Substitutions in a minibinder against a nuclear transport factor 2 family protein

The target is a nuclear transport factor 2 family protein from Actinomycetes.

Target sequence: MTSAPCGGYSAARTTRDDSRSGHDDGARRRPGAAVRRLVDEQQILAPLTRYTHLCDARDGTAWEIFSEDGTDDHNLFGQAIHGWDAIESMFARSSENLEATAHFISNTEIEVDGDRAKTRTYAQCWTWLRFSGDKGAVRPCDYVFVGVYNDDLVRTADGWRISYRRTTPLGTGALGLGEGNETYFAAYAAGVARAL

Starting minibinder sequence: MSEAEELREEARQFLRSIEMALQIAKNAPEGDGEAPEVAYEWADDYFEGIEDEEVREEMEEEFEELMEKYSDLGADAEAFENAVDILYAF

Predicted structure:
């Protein structure tokens, strides 16, 4: 790794205590503990962010962000999907029916306990369905899912991985755009938010 | 939570899954209108697994009310099954 985790603007003033390091009794305000917490949190966010990029690239590799024995619980049909092979298979089947997706995550809360972590993340998934229009046609988004990922993560030799994800719709699981929003954003939304 | 309350919550999760699939299937081209019938088949199979008769009958009533919204859906069976797969993209 040749680049700093905080990027090019990680100038010490904004993230570092300018006091001298001494023997630390484990206090949360000491520079060493704070830096370790920041590194942990950044590393925990990585698989969450990576999931969105891998899903939207649609190259069949999004299952990699789960641990080998991980569980993907979409809160659907009383069923959860266990293990890399099953997760990969389900994502492949889902991808067959999609032309494009755009996943957005935000508002992540993180709890770290050694080699385990829990996160709660707000998520949106905008979808263009293969069967709703001609391939490659500029057209409105067909569906927007809004929900929460509640994740358990474990530290592995290859980094942090999701060992359990539960996806829960927010509200009533609204899956479309209201007619009023289409009017408000009509000029910008012609290819994204057109009501179905 | 009682066993009956847990069964109701599990059944409602199943029904919500059906409705989300039907909502997605609305985006499919007009077909032979069999998507609602497939949803009924899935739900009926699920209900047969509920041993508590009172819970089963209550959930069947809730499902019938839900399906009133989709009685005119023109999507075919494949569209419903494809919609189920799409739910896992979120």
């Amino acid at each position: 790794m040749t680049s700093a985790p905080c990027g090019g603007y990680s100038a010490a003033r904004t993230t570092r205590d300018d006091s001298r390091s001494g023997h630390d009794d484990g206090a949360r305000r000491r520079p060493g503990a704070a830096v370790r917490r920041l590194v942990d949190e950044q590393q925990i966010l990585a698989p969450l962010t990576r999931y969105t990029h891998l899903c939207d690239a649609r190259d069949g590799t999004a299952w990699e962000i789960f641990s080998e024995d991980g569980t993907d619980d979409h809160n659907l049909f009383g069923q959860a999907i266990h293990g890399w092979d099953a997760i990969e298979s389900m994502f492949a089947r889902s991808s067959e029916n999609l032309e494009a997706t755009a996943h957005f995550i935000s508002n992540t809360e993180i709890e770290v306990d050694g080699d385990r972590a829990k996160t709660r993340t707000y998520a949106q998934c905008w979808t263009w369905l293969r069967f709703s229009g001609d391939k490659g046609a500029v057209r409105p988004c067909d569906y927007v899912f809004v929900g929460v990922y509640n994740d358990d993560l474990v530290r592995t030799a290859d980094g942090w991985r999701i060992s359990y994800r539960r996806t829960t719709p927010l509200g009533t699981g609204a899956l479309g755009l209201g007619e009023g929003n289409e009017t408000y954003f009509a000029a910008y939304a012609a290819g994204v938010a057109r009501a179905l | 939570m009682s066993e009956a309350e847990e069964l109701r919550e599990e059944a409602r999760q199943f029904l919500r899954s059906i409705e989300m699939a039907l909502q997605i299937a609305k985006n499919a081209p007009e077909g032979d209108g069999e998507a609602p019938e497939v949803a009924y088949e899935w739900a009926d199979d699920y209900f047969e697994g509920i041993e508590d008769e009172e819970v089963r009958e209550e959930m069947e009533e809730e499902f019938e009310e839900l399906m009133e919204k989709y009685s005119d859906l023109g999507a075919d069976a494949e569209a419903f099954e494809n919609a189920v797969d799409i739910l896992y993209a979120f």

All structures and binding outcomes here are computational predictions, and none comes from an assay.

Variant 1 changes binder arginine 16 to lysine and phenylalanine 90 to proline. Predicted binding is impaired relative to the parent sequence, meaning the best design so far, here the starting one. Phe90, the binder's last residue, lies against target Cys125, Thr127, Tyr143 and Phe145, and its backbone hydrogen-bonds to target Tyr149. Pro90 instead meets target Cys55, Phe91 and His103, and the neighboring backbone hydrogen bonds rearrange. Lys16 gives up only a glancing contact with target Pro169. Losing the aromatic ring is the likelier cause, though the substitutions are not separated.

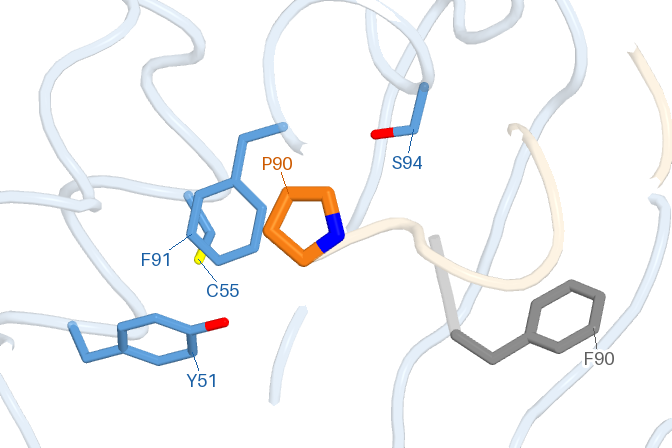
Phenylalanine 90 (gray, old binder laid onto the new pose) to proline (orange), with target Tyr51, Cys55, Phe91 and Ser94 in blue. Each close-up shows one of several predicted models, with close polar atoms joined by dashes; the text counts only contacts that most of the models share.

Variant 2 changes binder phenylalanine 90 to leucine. Relative to the parent sequence, this seems to disfavor formation of the modelled complex. Leucine still reaches target Cys125 and Phe145 and keeps the backbone bond to Tyr149, but misses Thr127 and Tyr143. A smaller hydrophobic side chain apparently fills this site less well than the ring. Phe90 stays.

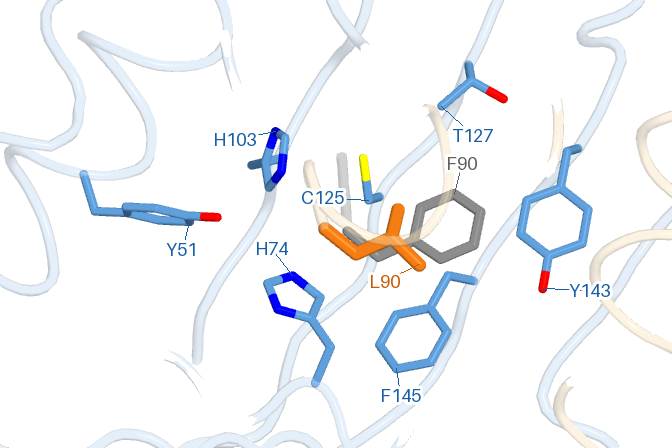
Phenylalanine 90 to leucine, with target Cys125, Thr127, Tyr143 and Phe145.

Variant 3 changes binder phenylalanine 14 to tyrosine and asparagine 82 to isoleucine. The predicted effect on binding is an improvement. In helix 1, Tyr14 rests on target Phe77 as phenylalanine does. In helix 4, Ile82 gives up a hydrogen bond to target Asn97 but still touches it, and also reaches target Phe131, a suitable partner for a nonpolar side chain. Either substitution could be responsible, and both enter the parent sequence.

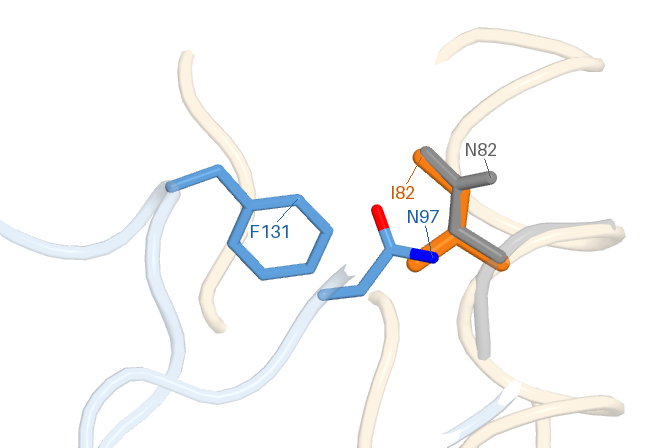
Asparagine 82 to isoleucine, with target Asn97 and Phe131.

Variant 4 returns binder tyrosine 14 to phenylalanine. This binder is predicted to underperform the parent sequence. Either ring lies against target Phe77, so the local contacts do not explain the difference, although binder Met20 also loses touch with target Phe145. The reversal indicates that tyrosine contributes in its own right, and Tyr14 stays.

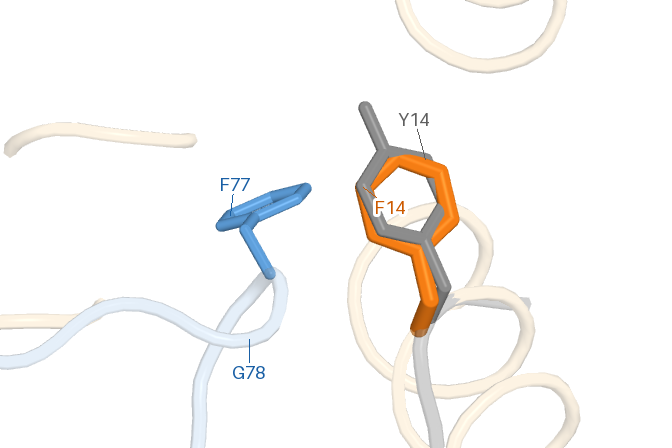
Tyrosine 14 to phenylalanine, with target Phe77 and Gly78.

Variant 5 changes binder arginine 16 to alanine and isoleucine 82 to asparagine. With these built in, the target is expected to find the binder an essentially unchanged partner. Ala16 lets go of target Pro169, while Asn82 restores the hydrogen bond to target Asn97 and still touches Phe131. Unless opposing effects cancel, neither Arg16 nor Ile82 is essential. The parent sequence keeps both.

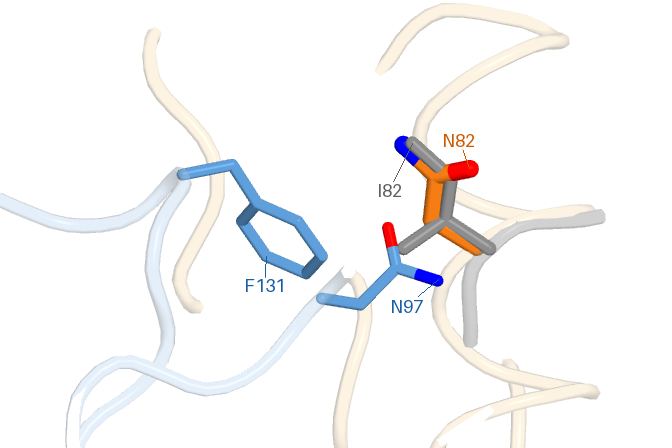
Isoleucine 82 to asparagine, with target Asn97 and Phe131.

Variant 6 changes binder alanine 28 to glycine and isoleucine 82 to valine. Owing to this pair, the modelled complex weakens. Ala28, in the loop after helix 1, and Ile82 both touch target Phe131, and neither smaller replacement does. Binder Asn27 also parts from target Leu129. Uncovering this hydrophobic patch plausibly explains the loss, and glycine may loosen the loop as well. Neither substitution is kept.

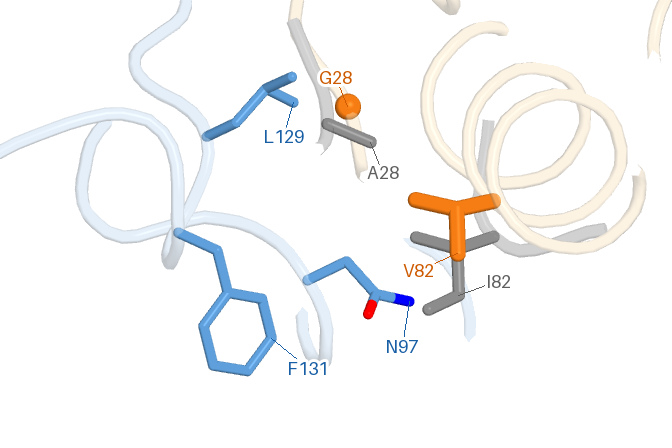
Isoleucine 82 to valine and alanine 28 to glycine, with target Asn97, Leu129 and Phe131.

Variant 7 changes binder methionine 20 to isoleucine. Binding-wise, it is predicted to be severely impaired. Met20 extends from helix 1 to target Phe145, whereas isoleucine meets target Tyr143. Binder Gln13 also loses contact with target Leu76 and Gly78. The site probably needs methionine's long, flexible chain, which a shorter residue branched near the backbone cannot imitate. Met20 stays.

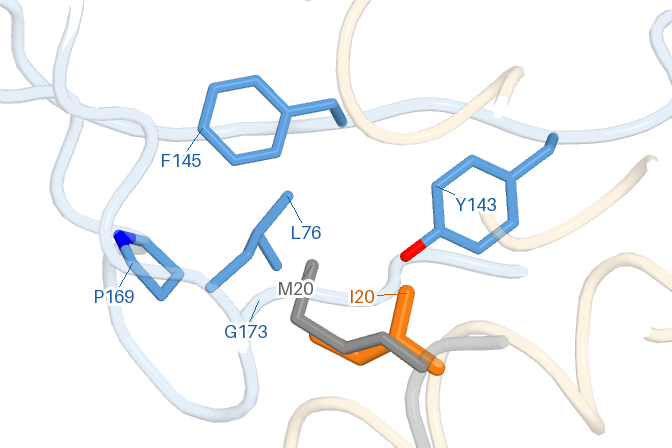
Methionine 20 to isoleucine, with target Leu76, Tyr143, Phe145 and Pro169.

Variant 8 changes binder isoleucine 18 to valine and leucine 87 to valine. In the prediction, the pair seems to disfavor complex formation. Val18 sits more steadily on target Phe77 than isoleucine does, and Val87, in helix 4, keeps target Leu76 while adding His74. Meanwhile binder Gln13 trades its hydrogen bonds with the target backbone at Asn75 and Gly78 for one with target Arg166. This suggests a less favorable seating of helix 1, which cannot be assigned to either substitution alone. Both are dropped.

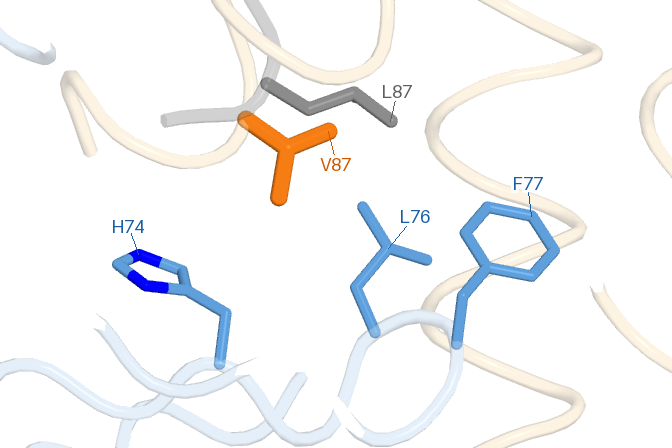
Leucine 87 to valine, with target His74, Leu76 and Phe77.

Variant 9 changes binder aspartate 85 to serine and alanine 89 to leucine, both in helix 4. Judged against the parent sequence, the computed effect on binding is a reduction. Ser85 still touches target Arg93 but cannot form aspartate's salt bridge. Leu89 adds contact with target Phe91, Ser94, Ser95 and Leu98, while binder Phe90 loses target Thr127 and its bond to Tyr149. The missing charge, crowding beside Phe90, or both may outweigh the new packing. Neither is kept.

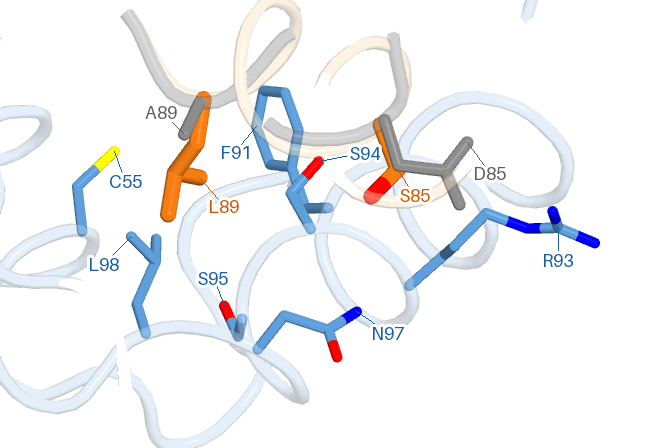
Alanine 89 to leucine and aspartate 85 to serine, with target Phe91, Arg93, Ser94 and Leu98.

Variant 10 changes binder alanine 28 to valine. This binder roughly matches the parent sequence in predicted binding. Alanine rests on target Phe131, while the larger valine only grazes it, so extra bulk in this loop appears to offer nothing. Ala28 stays.

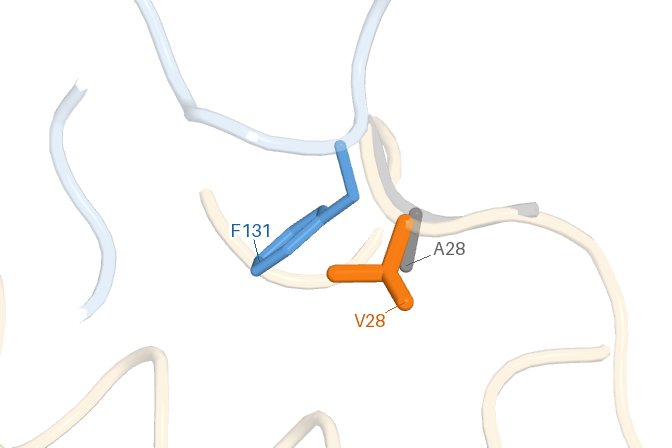
Alanine 28 to valine, with target Phe131.

Variant 11 changes binder isoleucine 18 to phenylalanine and alanine 89 to glutamine. The target is expected to find this binder a much looser partner. Phe18 presses on target Phe77, which isoleucine only brushes, and Gln89 adds a hydrogen bond to target Ser94 and contact with Leu98. However, binder Gln13 loses its hold on target Leu76 and the backbone of Asn75 and Gly78. Added bulk may shift helix 1 against that loop, though the responsible substitution is not isolated. Both are dropped.

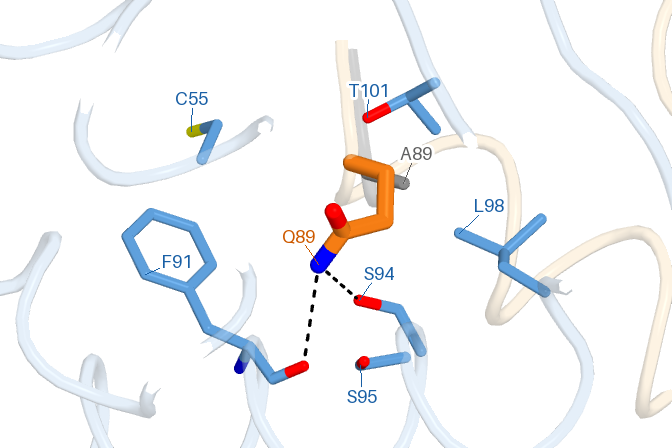
Alanine 89 to glutamine, with target Phe91, Ser94, Leu98 and Thr101.

Variant 12 changes binder asparagine 27 to leucine. With this substitution, the predicted complex strengthens. At the end of helix 1, asparagine touches target Leu129 and Asp142 without a steady hydrogen bond. Leucine keeps those neighbors and adds target Tyr143. A nonpolar side chain probably suits the leucine and aromatic surfaces better than an amide that must shed water to sit there. Leu27 enters the parent sequence.

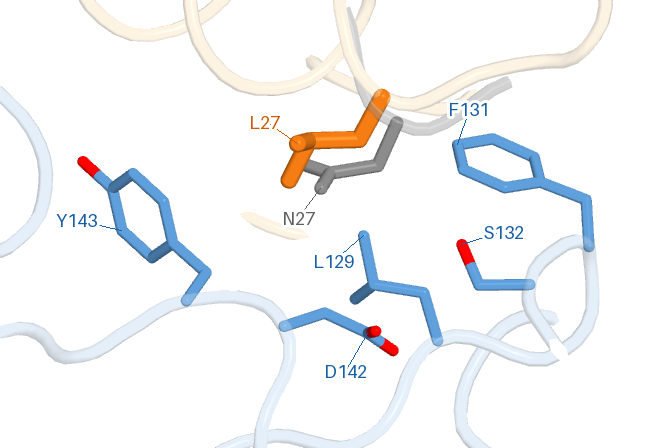
Asparagine 27 to leucine, with target Leu129, Phe131, Asp142 and Tyr143.

Variant 13 changes binder tyrosine 88 to valine. Its computed binding is impaired. From helix 4, Tyr88 spans target His74, Leu76 and Met90. Valine retains Met90 and His74, including the backbone hydrogen bond, but falls short of Leu76. The ring's reach seems to matter, and valine is also a poor helix former. Tyr88 stays.

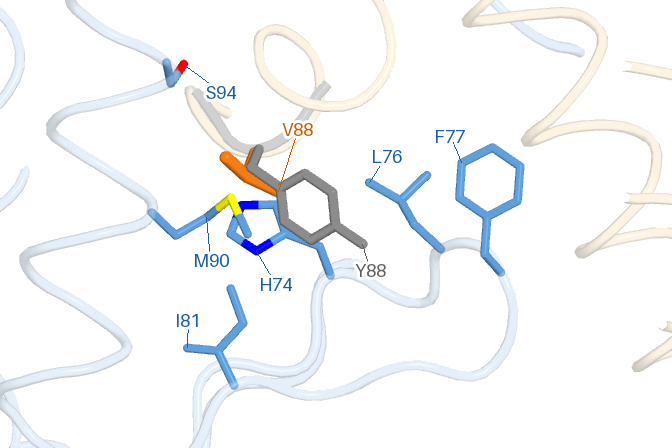
Tyrosine 88 to valine, with target His74, Leu76 and Met90.

Variant 14 changes binder glutamine 13 to serine. In the model, this seems to leave complex formation largely unaffected. Glutamine lies against target Asn75 and bonds to its backbone, and serine also hydrogen-bonds to that residue. A small polar side chain can apparently do the job. The parent sequence keeps Gln13.

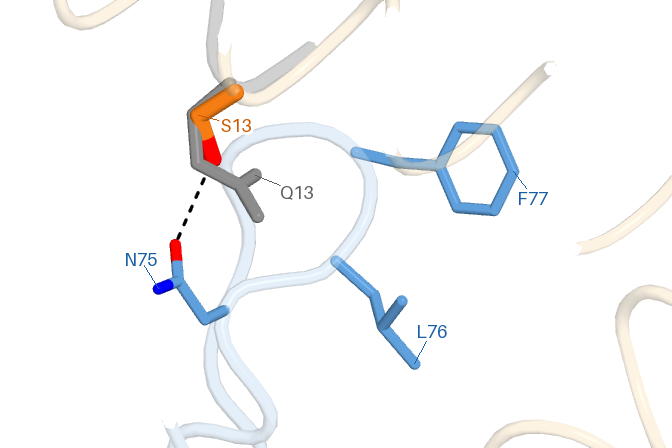
Glutamine 13 to serine, with target Asn75, Leu76 and Phe77.

Variant 15 changes binder alanine 89 to glutamate. The predicted effect on binding is about neutral. Glutamate preserves the backbone bond to target His103, adds a hydrogen bond to Ser94, and touches Leu98 and Thr101. Next door, binder Phe90 loses target Thr127 and a backbone bond to Tyr51. The gains may be offset by this disturbance or by the cost of burying a charge. Ala89 stays.

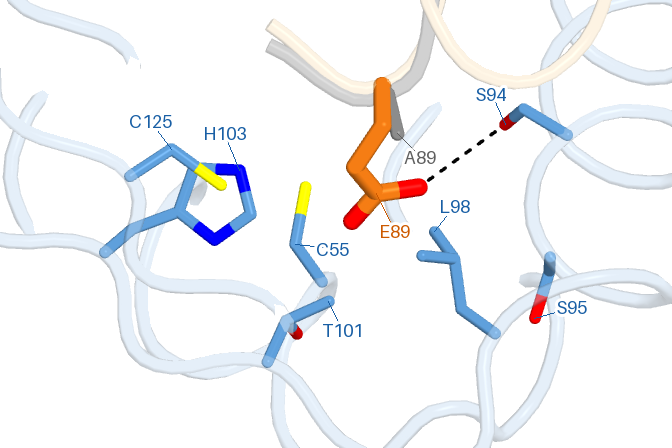
Alanine 89 to glutamate, with target Ser94, Leu98, Thr101 and His103.

Variant 16 changes binder tryptophan 42 to methionine and alanine 79 to isoleucine. This binder is predicted to bind about as well as the parent sequence. Met42, in helix 2, takes over tryptophan's contact with target Phe77. Ile79, in helix 4, reaches target Phe131, which alanine does not. Each may be harmless, or a gain may mask a loss. Neither is carried forward.

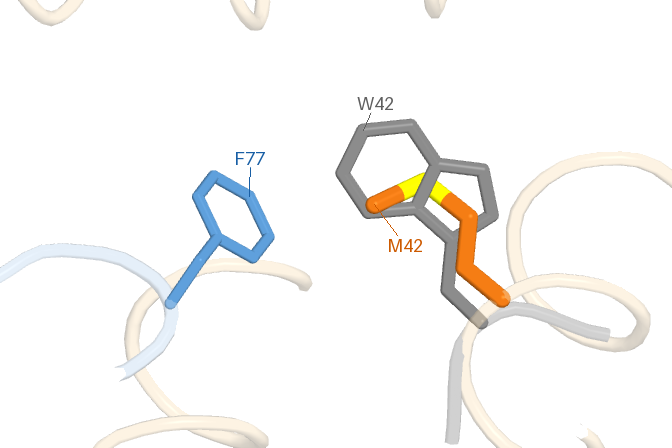
Tryptophan 42 to methionine, with target Phe77.

The best design overall is variant 12, which carries phenylalanine 14 to tyrosine, asparagine 27 to leucine and asparagine 82 to isoleucine. Its predicted binding is far better than that of the starting design, and its interface is modelled with confidence.

Final sequence: MSEAEELREEARQYLRSIEMALQIAKLAPEGDGEAPEVAYEWADDYFEGIEDEEVREEMEEEFEELMEKYSDLGADAEAFEIAVDILYAF

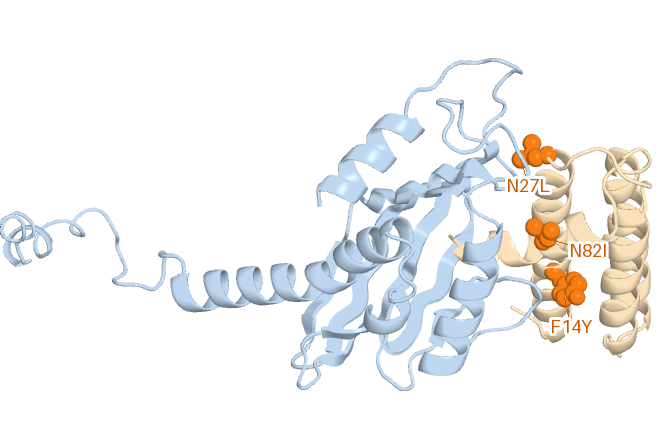
The whole final complex, with the target pale blue, the binder pale orange, and binder Tyr14, Leu27 and Ile82 as orange spheres.

The predictions favor a binder that engages this target through helices 1 and 4 and the final residue, mostly with hydrophobic side chains of the right reach. Around target Tyr143 and Phe145, they favor an aromatic ring at binder position 90, a flexible methionine at 20, and a leucine at 27 that also covers target Leu129. Along the target loop from His74 to Phe77, they favor tyrosines at binder positions 14 and 88, and accept glutamine or serine at 13 to hydrogen-bond with target Asn75.

Paired substitutions suggest, less firmly, keeping an acidic residue at binder position 85 opposite target Arg93, and keeping target Phe131 covered from binder positions 28 and 82. Alanine suffices at binder position 89, where larger residues add contacts but appear in no improved variant.

The binder changes to avoid are isoleucine at 20, proline or leucine at 90, valine at 88, shrinking 28 and 82 or 18 and 87 together, and enlarging 18 and 89 together. New contacts alone do not ensure better predicted binding, especially when they come with disturbed hydrogen bonds elsewhere in the interface.